The target was a glycoside hydrolase family 43 protein from Ceratobasidium sp. AG-Ba, possibly a single domain of it.

Target sequence: MGVQWVGNAVMISKPTNSWEKVGTGVNEGPAPLYHGGRTWITYSASLCSTSGYSLGLIELTGSDPLQASSWVKNNSGPVFSAANGSYGVGHNGFFTSPSGQIYNVYHASPTSTVTCDGNRRTMVQPVNWNSNGTPNFGQPRPLSEGIPEPS

Starting minibinder: VNFSDGYHLLLRSFEDRDSSGEIVQYIFAFAIPFDENGELSEENREEYERLVREAREEAERLARLQ

Modelled complex:
């Protein structure tokens, strides 16, 4: 075995902010995001059956990812939350197209009465990048008017 | 996530109950050694399972302190 075992796990996020405790305190669904030699983790915050479900962001800024201090959690609020008639956004992942464009694939409810299944829709939209190199998730796209209203 | 010399980061969330009985979830990171092809070797599988158990136990402990 040619690698040193570090043998440790480290907690990198817990639900400490009010925006992460809608329904109950939840940080779940971590998804890694790599760009420009930098590493971020998005996570889903709050209970998925509430209108508070949203994405938070953590960056790995230190050289040792097994030190809690290497991770910088954005405590100021969600980076991606309900807008434009799309509610309860989260439970996301990323894929990279052949051209190198990163897309955020997420679930959204067409109504503010959110459930964790059934009526959620899969949405896809590009991740853009700010001039300082950080990710810009924009706002959730509007669901089409063809989506059944009672959901 | 690769971070150097044959390690990958694995990210997991764990669901537990706090001291009041409310459901809470936390996110943990693990450094998992992989072989030169980026795959989890059979010899590392037992260590991976141990790390997951330890992380779950730690999450349970922290949840009870909430």
């Amino acid at each position: 075995m040619g690698v040193q075992w570090v043998g440790n796990a480290v907690m990198i996020s817990k639900p400490t902010n009010s925006w992460e405790k809608v329904g109950t305190g939840v940080n779940e669904g971590p998804a890694p995001l790599y760009h420009g030699g930098r590493t971020w983790i998005t996570y889903s915050a709050s209970l998925c059956s509430t209108s508070g479900y949203s994405l938070g962001l953590i960056e790995l800024t230190g050289s040792d990812p097994l030190q809690a201090s290497s991770w910088v959690k954005n405590n100021s609020g969600p980076v991606f939350s309900a807008a434009n008639g799309s509610y309860g956004v989260g439970h996301n992942g990323f894929f990279t197209s052949p051209s190198g464009q990163i897309y955020n694939v997420y679930h959204a409810s067409p109504t503010s009465t959110v459930t964790c299944d059934g009526n959620r829709r899969t949405m896809v939209q590009p991740v853009n990048w700010n001039s300082n190199g950080t990710p810009n998730f924009g706002q959730p796209r509007p669901l089409s008017e063809g989506i059944p209203e009672p959901s | 996530v690769n971070f150097s010399d044959g390690y990958h980061l694995l990210l997991r969330s764990f669901e537990d109950r706090d001291s009041s009985g409310e459901i809470v979830q936390y996110i943990f990171a693990f450094a998992i050694p992989f072989d030169e092809n980026g795959e989890l070797s059979e010899e590392n599988r037992e260590e991976y399972e141990r790390l997951v158990r330890e992380a779950r136990e730690e999450a349970e402990r922290l949840a009870r302190l909430q």

Every structure and binding outcome described here was computed, and none was measured.

## Step 1: Q25E

The mutation Q25E, in the binder's second strand, was predicted to stabilize the complex. Gln25 had made backbone hydrogen bonds with target Gly25 and Asn27, touched Val26 and hydrogen-bonded to Glu28. Glu25 kept the backbone pairing and lay against target Val26, Asn27 and Glu28, but traded the bond to Glu28 for a close approach of like charges. Binder Val1 also lost its hydrogen bond to target Tyr34. These contacts did not readily explain the gain. The mutant became the parent, the design on which further mutations were made.

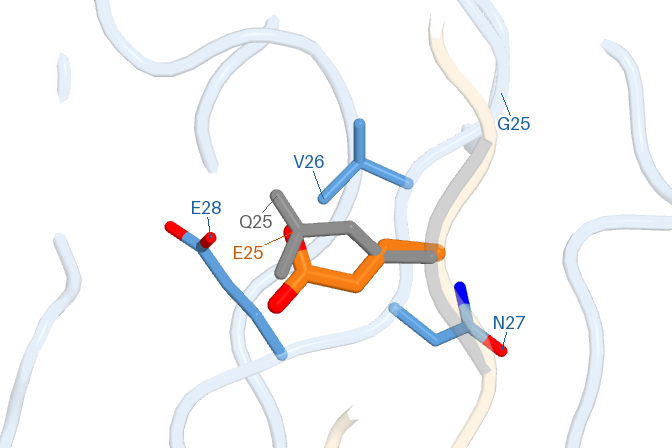
Q25E, with the old side chain in gray, the new one in orange, and target Gly25, Val26, Asn27 and Glu28 in blue. The close-ups each come from a single predicted structure, whose polar contacts are dashed; the text follows the consensus of the predictions, so the two can differ.

## Step 2: F3L

With F3L, the design was about as likely to bind as the parent, by the model. In the binder's opening loop, Phe3 had rested on target Pro65, and leucine reached both Pro65 and Leu66. Elsewhere, binder Tyr7 gained contact with target Val3, while binder Ile27 lost touch with target Glu28. This nonpolar patch seemed to accept either hydrophobic side chain. The parent stayed the same.

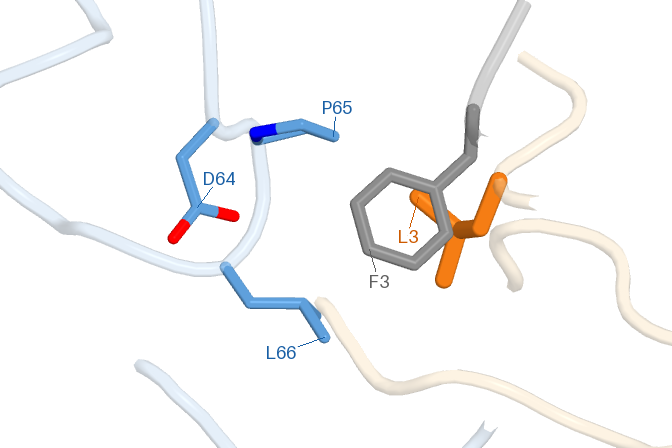
F3L beside target Asp64, Pro65 and Leu66.

## Step 3: R12Q and F28M

Together, R12Q and F28M were predicted to destabilize the complex severely. In the parent, Arg12 of the first strand only grazed target Pro30, whereas Phe28 of the second covered target Ala9, Val10 and Met11. The mutant could not be placed reliably on the target. Replacing a flat ring with a flexible chain may have removed support for the strand pairing, but neither mutation was tested alone. Both were dropped.

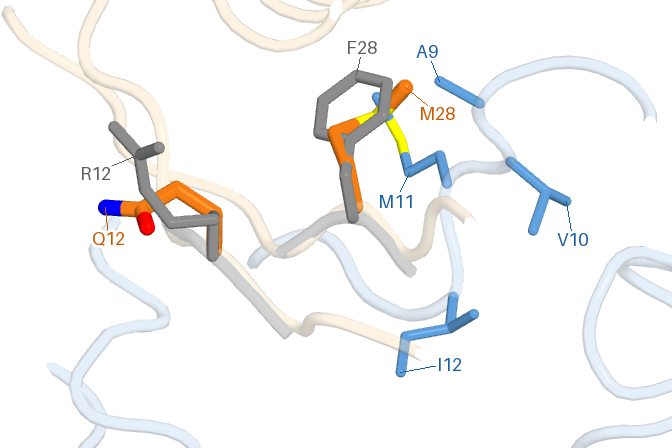
F28M and R12Q, with target Ala9, Val10, Met11 and Ile12.

## Step 4: F3L, L9A and Y26F

Combining F3L, L9A and Y26F made binding far less likely, by the model, and no trustworthy arrangement of the complex emerged. Binder Leu9 had contacted target Pro65 and Trp71, and binder Tyr26 had lain against target Met11, Lys14 and Pro15. Since F3L alone was neutral, suspicion fell on the hydrophobic bulk lost at position 9 or the hydroxyl lost at 26, though their effects could not be separated. The parent was retained.

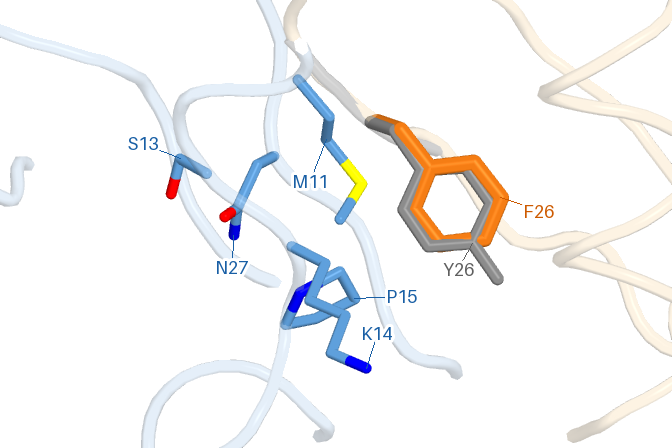
Y26F among target Met11, Lys14 and Pro15.

## Step 5: E22R and A31V

The second-strand pair E22R and A31V was predicted to stabilize the complex greatly. Glu22 had brushed target Gly23 and Thr24, and Arg22 remained peripheral, just reaching Thr24. Ala31 had touched target Leu66, while the larger valine spanned Pro65 and Leu66. Valine favors strands and plausibly filled this nonpolar patch better, but the charge reversal at 22 may also have contributed. Both mutations were carried forward.

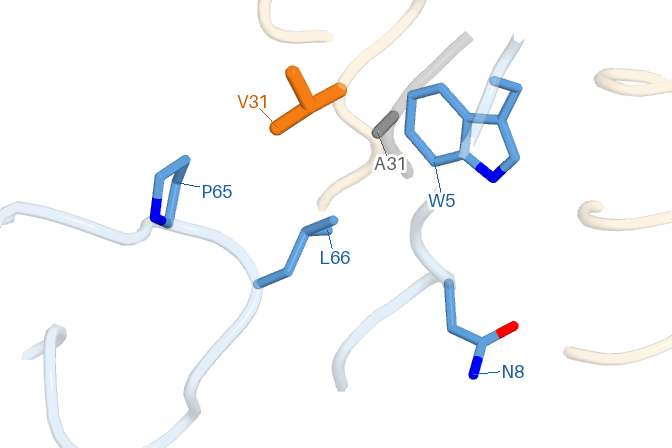
A31V near target Trp5, Asn8, Pro65 and Leu66.

## Step 6: I27L

I27L left the design much less likely to bind than its new parent, by the model. From the middle of the second strand, Ile27 paired its backbone with target Ile12 and Ser13 and nestled against Asn27, Pro30 and Tyr43. Leucine preserved all of this and added target Glu28, so the contacts alone did not account for the drop. Isoleucine branches nearer the backbone, which may have suited both the strand and the pocket better. Ile27 was kept.

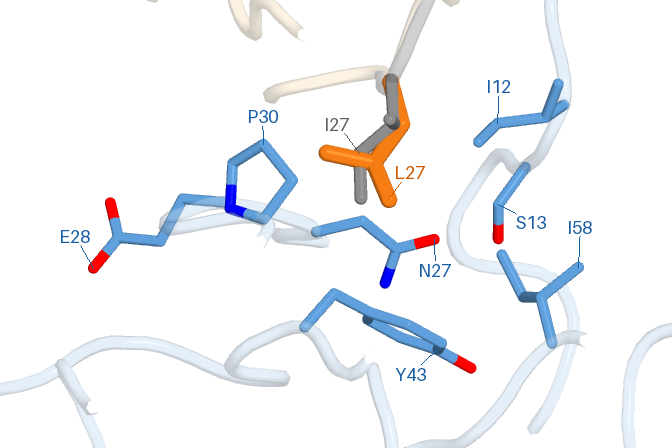
I27L surrounded by target Ile12, Ser13, Asn27, Glu28, Pro30 and Tyr43.

## Step 7: L11V

L11V, in the first strand, was predicted to destabilize the complex. Leu11 had reached a hydrophobic cluster of target Pro30, Pro32 and Ile41. Valine, shorter by a carbon, held on to Pro30 and Ile41 but no longer met Pro32. Reach therefore seemed to matter more here than valine's preference for strands, and the mutation was discarded.

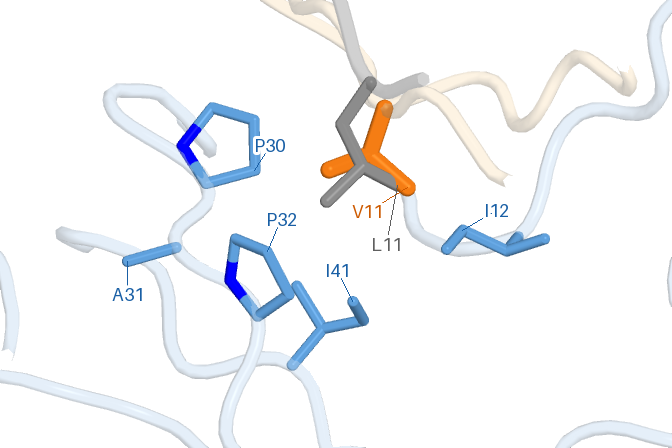
L11V facing target Pro30, Pro32 and Ile41.

## Step 8: I23P

By the model, I23P made the design less likely to bind. Early in the second strand, Ile23 touched target Thr24 and hydrogen-bonded to it through the backbone. Proline did the same, leaving no visible cause at the interface. Its constrained ring and missing amide hydrogen may have disturbed the binder's own strand. The parent was unchanged.

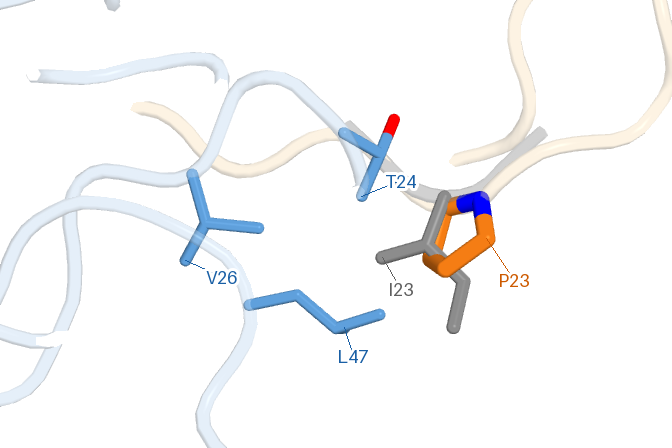
I23P next to target Thr24, Val26 and Leu47.

## Step 9: I23F and I27L

Pairing I23F with I27L was predicted to destabilize the complex markedly. Phe23 kept the hydrogen bond to target Thr24 and extended to Val26, and binder Val31 gained backbone pairing with target Asn8. Leu27 stayed paired but lost contact with target Asn27. Because I27L had been very costly alone, it was the likeliest cause, and the added contacts evidently did not compensate. Neither mutation was kept.

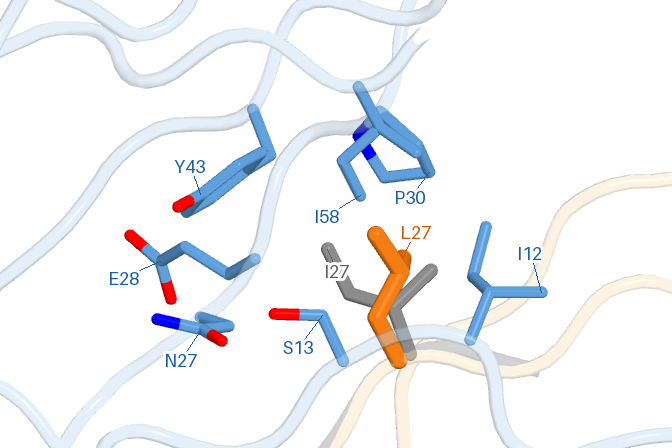
I27L with target Ile12, Ser13, Asn27, Pro30 and Tyr43.

## Step 10: F28L and V31F

The design carrying F28L and V31F was far less likely to bind, by the model. In the parent, Phe28 lay over target Val10 and Met11, and Val31 over target Pro65 and Leu66. The mutant's placement was too uncertain to read contacts from. As in step 3, removal of the ring at 28 coincided with a large loss, although phenylalanine at 31 might also have been too bulky. Both were set aside.

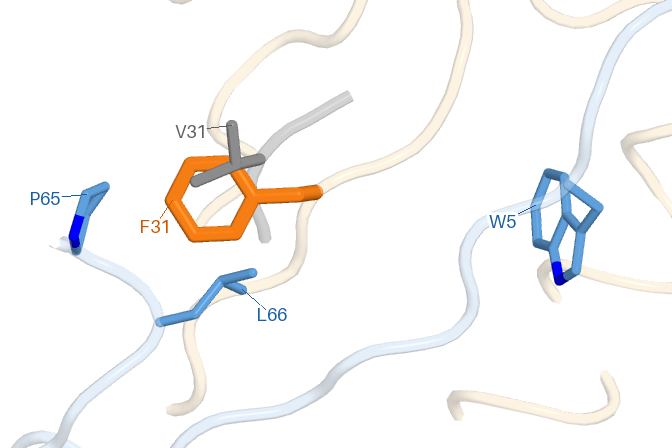
V31F beside target Trp5, Pro65 and Leu66.

## Step 11: S4R, I23F and F28Y

S4R, I23F and F28Y together left the predicted stability of the complex essentially unchanged. Loop residue Ser4 had lacked a consistent partner, whereas Arg4 hydrogen-bonded to the backbone of target Ser63. Phe23 added target Val26 and Tyr28 added target Ala9, while binder Leu62 lost target Met11. Position 28 appeared to tolerate another aromatic ring, but the new contacts brought no net benefit, so the parent stood.

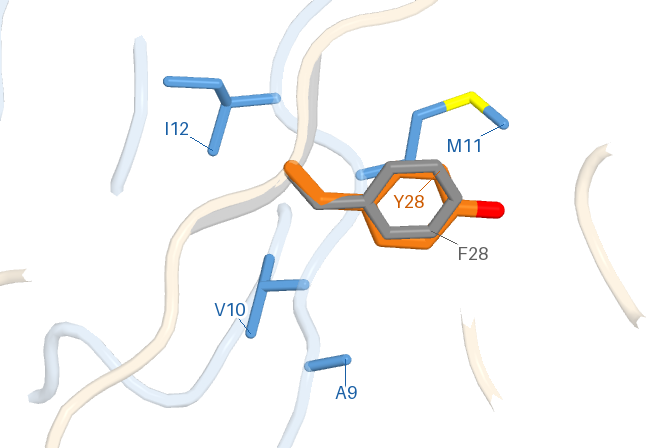
F28Y over target Ala9, Val10, Met11 and Ile12.

## Step 12: E36H, E43R and L51M

The combination of E36H, E43R and L51M was predicted to destabilize the complex. Loop position 36 and helix position 43 made no lasting contact with the target before or after. Further along the helix, Met51 met target Trp5 and Asn8 just as Leu51 had. The contacts offered no clear explanation, though removing two acidic residues could have altered longer-range electrostatics or the binder's fold. None of the mutations was retained.

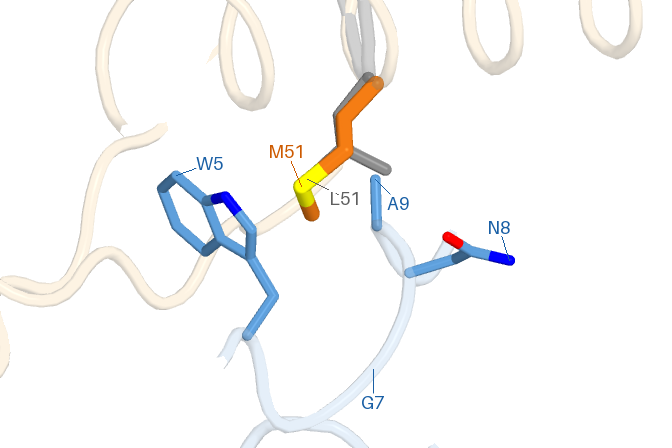
L51M near target Trp5, Gly7, Asn8 and Ala9.

## Step 13: N44Q

With N44Q in the helix, binding became much less likely, by the model. Asn44 had only skimmed target Trp5, and Gln44 had no regular partner. Farther away, binder Phe3 lost target Leu60 and binder Ile23 no longer rested against target Thr24. So large an effect from so marginal a contact suggested that Asn44 helped shape the binder itself. It stayed in the parent.

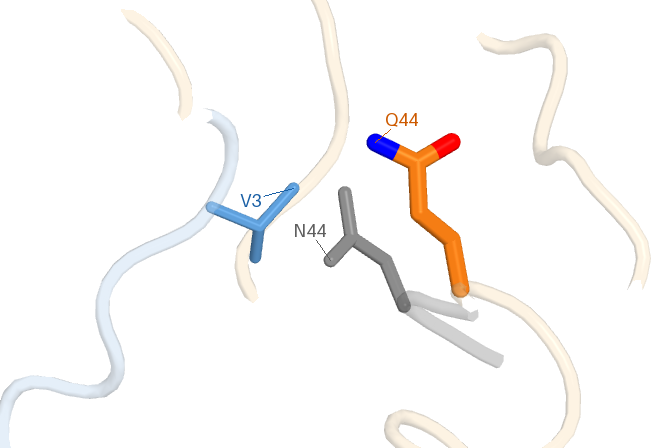
N44Q with target Val3, the old binder laid onto the new pose.

## Step 14: P33E and N44S

P33E with N44S was predicted to destabilize the complex strongly. Pro33, at the end of the second strand, had leaned on target Trp5, with binder Asn44 at the fringe of the same residue. Neither replacement engaged the target, and the binder adopted a different pose. Glutamate was probably a poor substitute for a proline ring against tryptophan, but position 44 had already proved sensitive, so either mutation could have been responsible. Both were rejected.

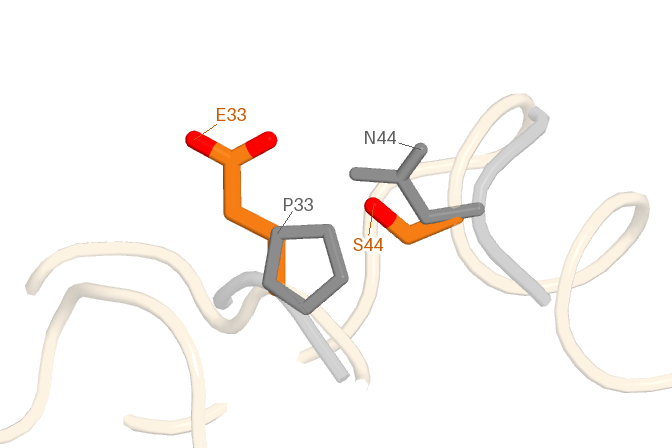
P33E and N44S, with the old binder laid onto the new pose and no target residue close enough to draw.

## Step 15: I27L, V31A and P33E

By the model, the mutant with I27L, V31A and P33E was far less likely to bind. The binder sat differently on the target: Leu27 left the Ile12 and Ser13 pairing for Pro65, Ala31 met Glu28 instead of Pro65 and Leu66, and Glu33 lost Trp5. Altering several anchors along one strand apparently undid its alignment, though I27L alone had sufficed for a large loss. The parent was kept.

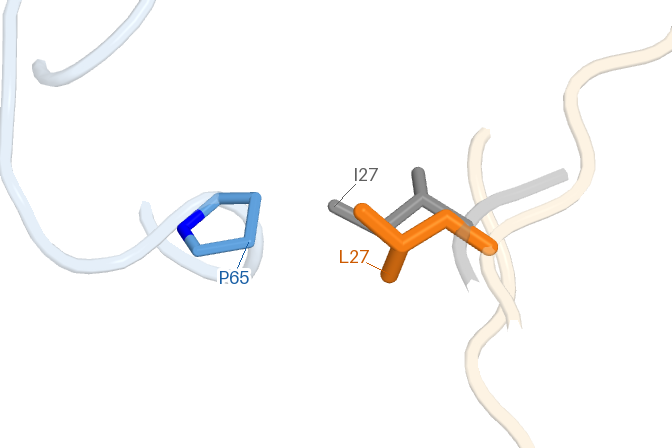
I27L with target Pro65, the old binder superimposed on the new pose.

## Step 16: S4R, F28Y and E47R

S4R, F28Y and E47R were jointly predicted to stabilize the complex. Helix residue Glu47 had contacted target Trp5, whereas Arg47 only brushed target Val6. Binder Arg4 now lay against Trp5, as did binder Tyr7, which also gained a hydrogen bond to its backbone. Tyr28 added target Ala9 and binder Phe3 gained target Tyr34, while binder Leu62 lost target Met11.

S4R and F28Y had given no net gain alongside I23F in step 11. One reading was that E47R freed target Trp5 for Arg4, since arginine stacks well on aromatic rings, but the absence of I23F could also have mattered. All three mutations entered the parent.

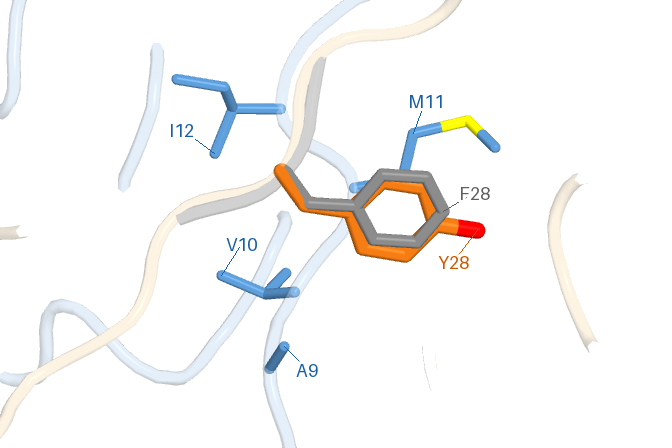
F28Y alongside target Ala9, Val10, Met11 and Ile12.

## Step 17: Y7L

Y7L, in the first strand, made the design much less likely to bind, by the model. Tyr7 had contacted target Val3 and Trp5 and hydrogen-bonded to the Trp5 backbone. Leucine still touched Trp5 but lost both Val3 and the bond, and binder Phe3 parted from target Tyr34. The site seemed to need tyrosine's combination of a broad ring and a polar tip, so Tyr7 remained.

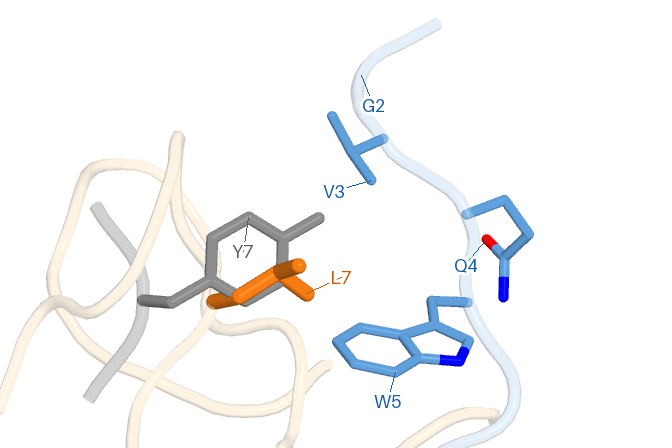
Y7L next to target Gly2, Val3, Gln4 and Trp5.

## Step 18: A29M and L51F

A29M and L51F were predicted to destabilize the complex substantially. Ala29 had paired its backbone with target Val10. In the shifted pose, Met29 instead paired with target Ile12 and Ser13 and reached Asn27 and Tyr43, the place formerly held by binder Ile27. Phe51 lost the light contacts of Leu51 with target Gly7 to Ala9, and binder Tyr7 and Leu9 left target Trp5 and Trp71, respectively. The strand appeared to have slipped by two residues, perhaps to accommodate methionine, though L51F may have contributed. Neither mutation was adopted.

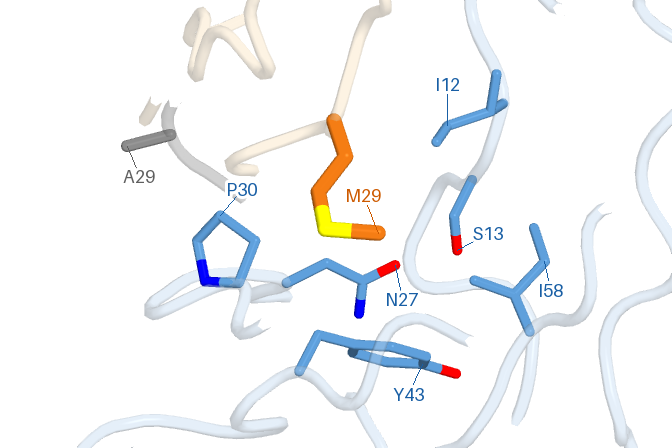
A29M among target Ile12, Ser13, Asn27 and Tyr43, with the old binder laid onto the new pose.

## The final design and what the target favored

The best design came from step 16 and carried S4R, E22R, Q25E, F28Y, A31V and E47R. By the model, it was far more likely to bind than the starting design, and its interface was predicted with confidence.

Final sequence: VNFRDGYHLLLRSFEDRDSSGRIVEYIYAFVIPFDENGELSEENRERYERLVREAREEAERLARLQ

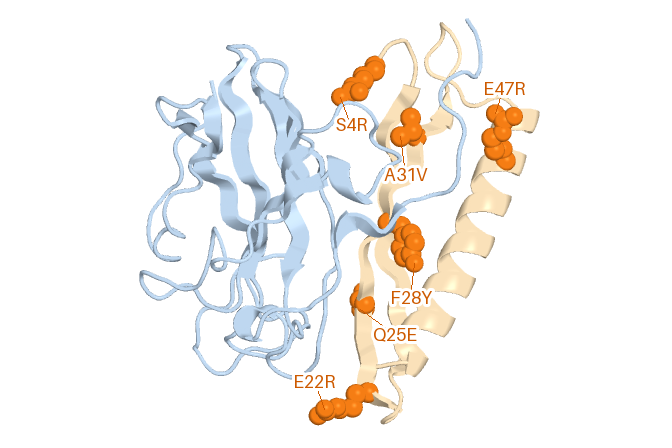
The whole final complex, with the target in pale blue, the binder in pale orange and the side chains that differ from the start as orange spheres.

The predictions favored a binder whose second strand paired its backbone with the target: position 25 with Gly25 and Asn27, 27 with Ile12 and Ser13, and 29 with Val10. Along that strand they preferred glutamate to glutamine at 25 and, strongly, isoleucine to leucine at 27. Combined mutations gave less direct support for an aromatic ring at 28, a small residue at 29, valine at 31 against target Pro65 and Leu66, and proline at 33.

On the first strand, they favored tyrosine at 7 against target Val3 and Trp5, leucine at 11 across target Pro30, Pro32 and Ile41, and probably leucine at 9 against target Trp71. Binder position 3 accepted phenylalanine or leucine, while arginines at 4, 22 and 47 were supported only as parts of combinations.

The predictions argued against shortening the hydrophobic anchors, placing proline at 23, replacing binder Asn44 and, less certainly, putting large side chains at 29 or 31. Extra contacts alone did not reliably improve predicted binding, which seemed to depend more on side-chain shapes that fitted the target and kept the strand in register.